RepA is a plasmid replication initiator from Enterobacteriaceae, and the target used here may be a single domain of it. The site combines a partly hydrophobic helical surface, adjoining loops and a strand near the end of the chain. The starting design is a 72-residue minibinder. All structures are computer models, and every outcome is a prediction drawn from them rather than a measurement.

Target sequence: SSRQTRGTVTFRITFPSLSFSLSCHPYFVQLREQAGRKRDFRPEREKLLDAIVPLLVSTVDRATHIDTINLSKMAWQLSEKDSEGNVIRKVTVPRVCRLLQHMMEFGLLALPEGVTWDPFNRKWFPKHVVLTERLWKMIGVDLDKLYAEQAEQVAAEAAGWITRDEHGQAEEISVKA

Starting design: MKIIFRNFGGLLFVSDFSTFILFIVDKDDIKKLSDDEVIKAFREAFKDSSLSDELVIKLLKYSNGKDKVVEE

Co-folded model of the target and the binder:
Amino acid sequence: SSRQTRGTVTFRITFPSLSFSLSCHPYFVQLREQAGRKRDFRPEREKLLDAIVPLLVSTVDRATHIDTINLSKMAWQLSEKDSEGNVIRKVTVPRVCRLLQHMMEFGLLALPEGVTWDPFNRKWFPKHVVLTERLWKMIGVDLDKLYAEQAEQVAAEAAGWITRDEHGQAEEISVKA
Amino acid sequence: MKIIFRNFGGLLFVSDFSTFILFIVDKDDIKKLSDDEVIKAFREAFKDSSLSDELVIKLLKYSNGKDKVVEE
Repeated sequence: SSRQTRGTVTFRITFPSLSFSLSCHPYFVQLREQAGRKRDFRPEREKLLDAIVPLLVSTVDRATHIDTINLSKMAWQLSEKDSEGNVIRKVTVPRVCRLLQHMMEFGLLALPEGVTWDPFNRKWFPKHVVLTERLWKMIGVDLDKLYAEQAEQVAAEAAGWITRDEHGQAEEISVKA
Repeated sequence: MKIIFRNFGGLLFVSDFSTFILFIVDKDDIKKLSDDEVIKAFREAFKDSSLSDELVIKLLKYSNGKDKVVEE
């Protein structure tokens, strides 16, 4: 039988299009070297890194830059699927966990202020992580604009213009096509 | 298809959760493109999308901050 495969690879594109993997981005290579890692990632890990960063950005809280981590959901979201939605290449929870742990080692993710790992469950990954300034800089975000946007969100919440739902998430405008 | 548009620090992150096709756009660079060039680039990345040309232009060139767009 034949099936159409959809890719999950993420690109940084400048117009007219120039695509490259985040793991090959010159800034990311520099961070690897600064952290003492001199070997390229394996192809499969590069694809996973290219997908997990946009996934984290898609869910990150604008006011706090905190993401809530659900390893099982993320593993499902990162698994390759055909055009009918069937999983054709599974990404396992341990693989996601190891990648996130490496991102923390590189300083791309951090624990929220005042949070420590549970010493009895060192194999657990924290439920909440902060997307760090280093991660935003690696992606190519203008930090001044980023922090101004964050401050605007915080101020709007403090003034009562934006409220959080029962799950702690701030409302954002949705546009249906 | 569920396409999410989020602006952070001068970059627009466009993602499709079903396939994780990401289209990262530098907002300063996209302002230099004609509407036709923007539409062409979007259609190359999201071949299956049925978003109108007008909505694509609004989302890619004119959206600010907190826009979050749900698929057609």

Each candidate carries substitutions in the binder and is compared with the incumbent, the best design so far.

The first candidate changes G to Y at position 9 and L to F at position 51, both in loops. Predicted binding is sharply reduced, and no reliable pose emerges. The binder's G9 makes backbone hydrogen bonds to target D142 and E149, whereas L51 has no stable contact. Tyrosine may crowd this close approach, although its effect is not isolated.

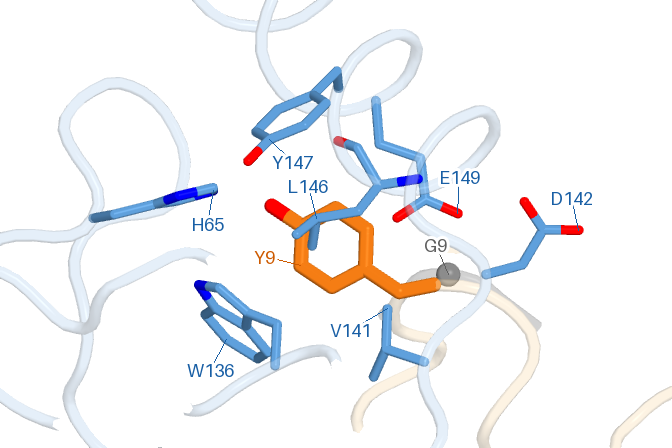
G to Y at position 9, overlaid on the earlier pose near target D142 and E149, with the old side chain gray, the new one orange and target residues blue. In every panel, a dashed line is a polar contact in that particular model; the description keeps to bonds found in a majority of the models.

With T to H at loop position 19 and I to M at position 30 in helix 1, predicted binding is essentially unchanged. Position 19 loses target R6, and position 30 trades target F15 for a faint contact with I13. The pose shifts, and both original contacts appear dispensable.

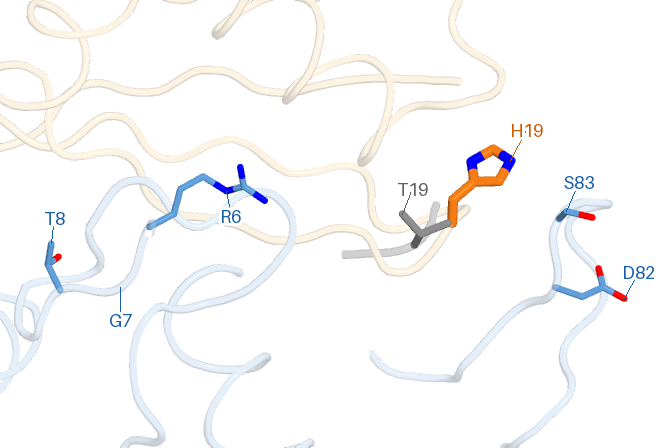
T to H at position 19, with target R6, T8 and D82.

The next candidate combines L to S at position 22 and F to A at position 23 in strand 3, I to L at position 30, and K to I at position 68 in strand 4. It ranks about the same. The first three positions keep their respective target partners, P54, I13 and F15, while position 68 loses its backbone bond to target I173. Bulk at 22 and 23 seems unnecessary.

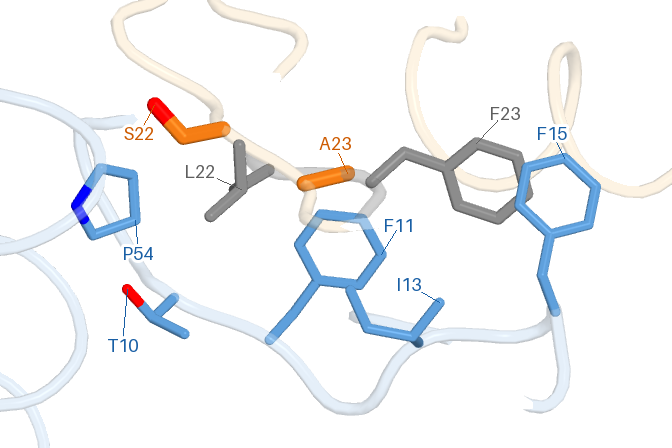
L to S at position 22 and F to A at position 23, with target I13 and P54.

Changing R to E at position 6, D to F at position 28, A to R at position 41 and L to A at position 55 has a strongly negative predicted effect, leaving no dependable pose. In strand 1, the binder's R6 donates hydrogen bonds to the backbone of target V57, S58 and V60, which glutamate cannot do. The other substitutions, all in helices, may contribute, since positions 41 and 55 previously met target F15 and V175, and position 28 grazed K145.

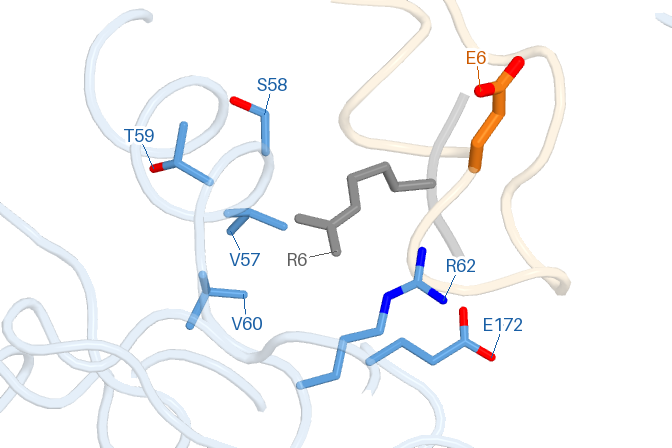
R to E at position 6, with target V57, S58 and V60.

F to I at position 13 in strand 2, together with K to W at position 68, leaves predicted binding about level. In a shifted pose, isoleucine keeps target V57 but exchanges I139 and V141 for S58, while tryptophan lies against target I173 and V175. These hydrophobic surfaces seem to accept more than one shape. The starting design remains the incumbent.

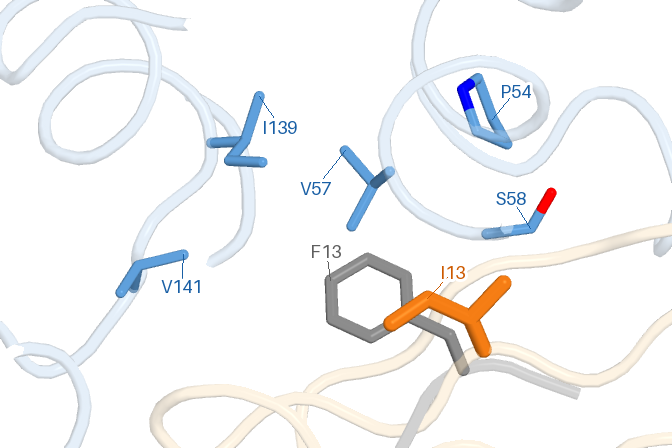
F to I at position 13, with target V57, I139 and V141.

A candidate with L to A at position 22 and K to R at loop position 66 ranks better and becomes the incumbent. The binder's A22 retains target P54 and adds backbone hydrogen bonds with T10 and F11, perhaps because a small side chain lets the backbones approach. Arginine at 66 firms up a marginal contact with target I173, so either substitution could be responsible.

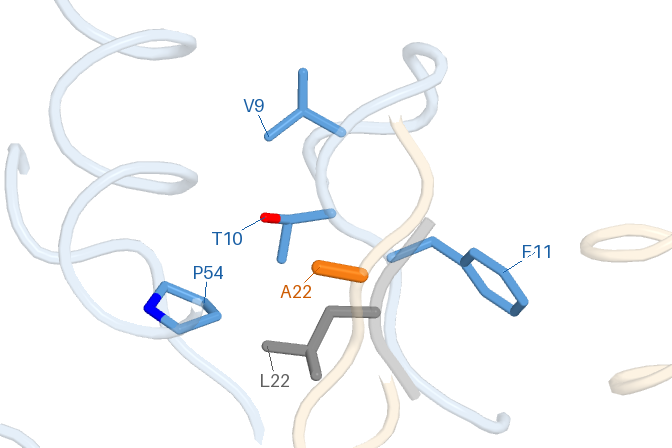
L to A at position 22, with target T10, F11 and P54.

For F to D at position 8, L to M at position 11 and I to L at position 24, all in strands, the predicted effect is severely negative, with no credible pose. The binder's F8 sits among target V57, V60, R62, W136 and L146, and L11 meets I139, G140 and V141; position 24 only brushes target F11. A charge in the largely hydrophobic pocket at 8 is the likeliest cause, the other changes being conservative.

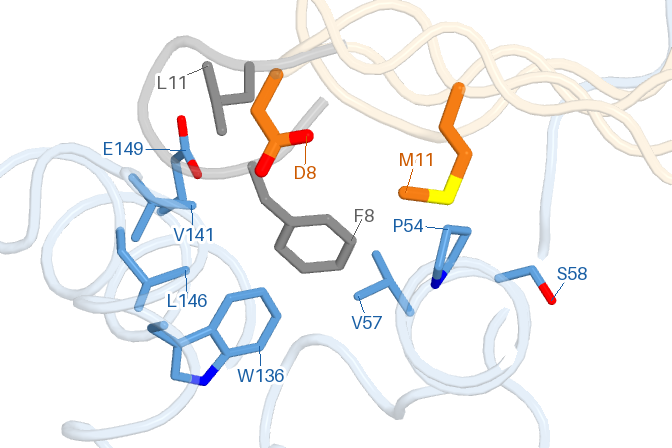
F to D at position 8 and L to M at position 11, overlaid on the earlier pose near target V57, W136 and V141.

Predicted binding is reduced by F to V at position 20, I to H at position 21 and L to V at position 55. In strand 3, position 20 gives up target T8, V9 and L78 to E80 for Q77, and both 20 and 21 lose backbone bonds to the target. Position 55 loses target V175. No single loss can be assigned the decline.

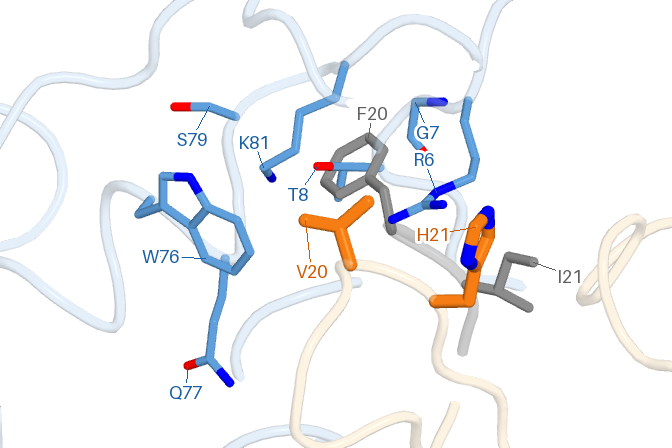
F to V at position 20 and I to H at position 21, with target T8 and Q77.

The following candidate changes F to D at position 17, A to E at position 22, A to I at position 41 and D to E at position 67. It ranks worse, and its pose shifts. In the binder's loops, position 17 loses target P54, L55 and Q77, and position 67 loses a salt bridge with target R62. Position 41 moves from target I13 to the edge of F15. Glutamate at 22 loses the backbone bonds and target P54, plausibly being too large and polar there.

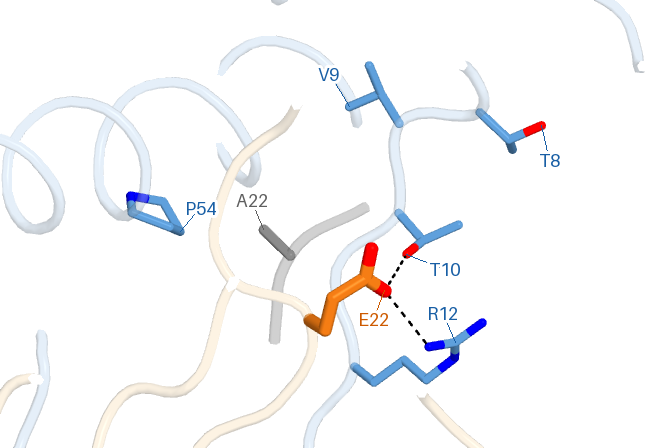
A to E at position 22, with target T10, R12 and P54.

With S to V at position 15 in strand 2 and V to A at position 25 in strand 3, the predicted effect is negative. The binder's V15 gains packing against target P54 and S58, but A25 no longer reaches target I13. Other contacts also rearrange, leaving the cause unclear.

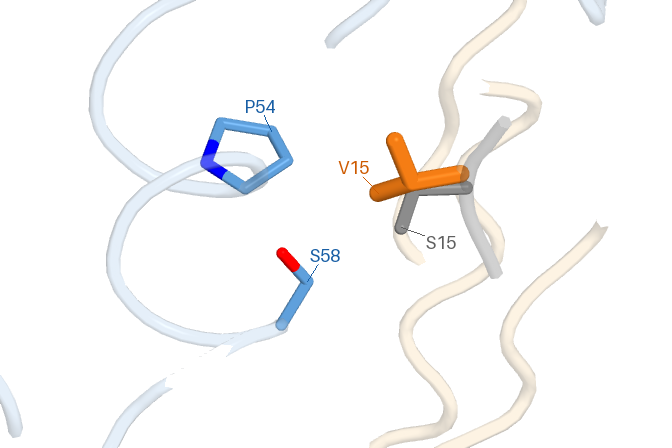
S to V at position 15, with target P54 and S58.

V to I at position 69 and E to H at position 71 make little difference to predicted binding. Both strand 4 positions keep their backbone bonds to the target strand at I173, V175 and A177, a pairing that depends little on side-chain identity.

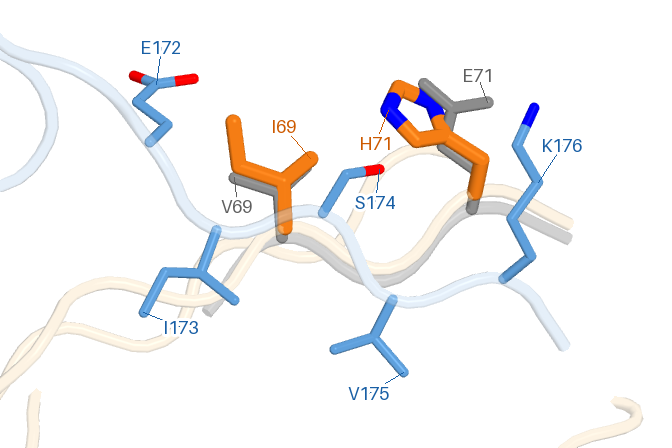
V to I at position 69 and E to H at position 71, with target E172, I173 and V175.

When F to G at position 20 is combined with I to N at position 21 and A to M at position 41, predicted binding is improved, and all three are carried forward. Positions 20 and 21 retain only glancing contacts around target T10 and F11, and position 41 loses target I13. These losses do not explain the gain, but they suggest that the ring at 20 is not essential.

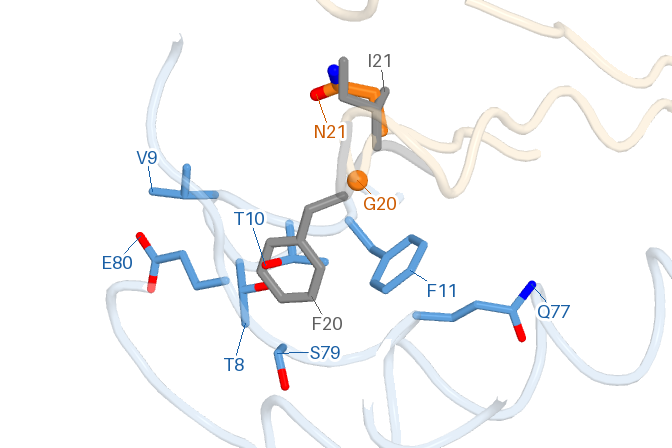
F to G at position 20 and I to N at position 21, with target V9, T10 and F11.

Another candidate carries F to N at position 8, A to S at position 22 and E to M at position 44 in helix 2. It ranks far worse. In a shifted pose, asparagine only skims the pocket around target W136 and L146. Serine at 22 loses a backbone bond to target R12, and position 44 loses faint contacts. Since serine was tolerated earlier, the polar residue at 8 is again the main suspect.

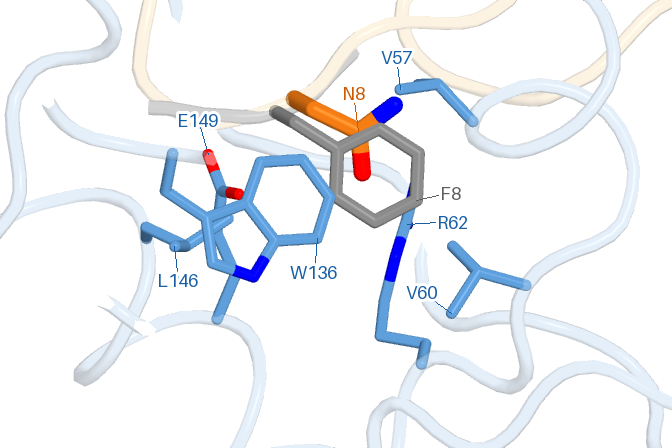
F to N at position 8, with target V57, W136 and L146.

The predicted effect of F to D at position 17, D to K at position 26, E to D at position 37 and E to H at position 71 is positive, giving a new incumbent. As the pose shifts, the binder's D17 replaces hydrophobic packing with a salt bridge to target K73 and a backbone bond to Q77. Its K26, in strand 3, reaches target S17, and H71 hydrogen-bonds to target E172; D37, in helix 2, stays uninvolved. The substitutions at 17 and 71 appeared earlier without these bonds or any gain, so their value probably depends on context.

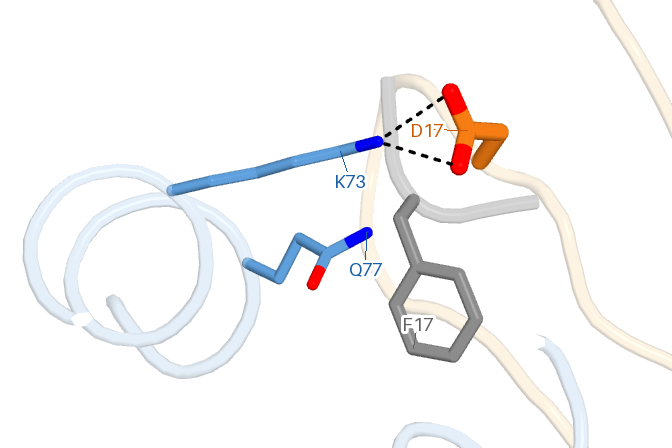
F to D at position 17, with the old binder overlaid on the new pose beside target K73 and Q77.

N to F at position 7 in strand 1, paired with V to I at position 69, leaves the ranking much the same. Position 7 keeps its backbone bond to target R62, and position 69 still pairs with the target strand, now at I173 and V175 instead of E171 and I173. Reliance on the backbone probably explains the tolerance.

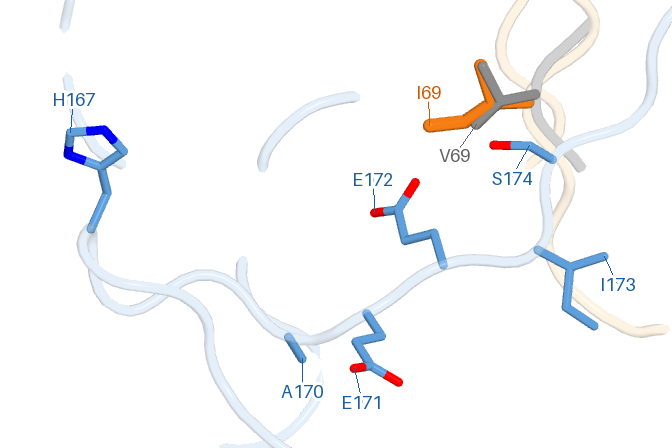
V to I at position 69, with target H167, E171 and I173.

The best design is therefore the incumbent carrying A22, R66, G20, N21, M41, D17, K26, D37 and H71. It ranks far better than the start, with a confidently predicted interface.

Final design: MKIIFRNFGGLLFVSDDSTGNAFIVKKDDIKKLSDDDVIKMFREAFKDSSLSDELVIKLLKYSNGRDKVVHE

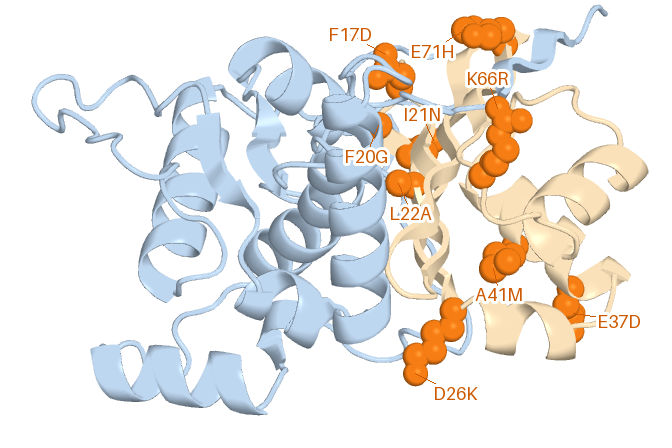
The final complex, with the target pale blue, the binder pale orange and side chains that differ from the start as orange spheres.

The predictions favor a binder with phenylalanine at 8 in the pocket around target W136, hydrophobic residues at 11 and 13 against target I139 and V141, glycine at 9, and arginine at 6 to bond with the target backbone at V57, S58 and V60. They also favor alanine at 22 beside target P54, aspartate at 67 near target R62 and, where the pose allows, aspartate at 17 near target K73. Binder positions 67 to 71 pair with the target strand, and side chains at 68, 69 and 71 can vary. Although no substitution was tested alone, the predictions argue for avoiding polar residues at 8, bulk at 9 and glutamate at 6 or 22.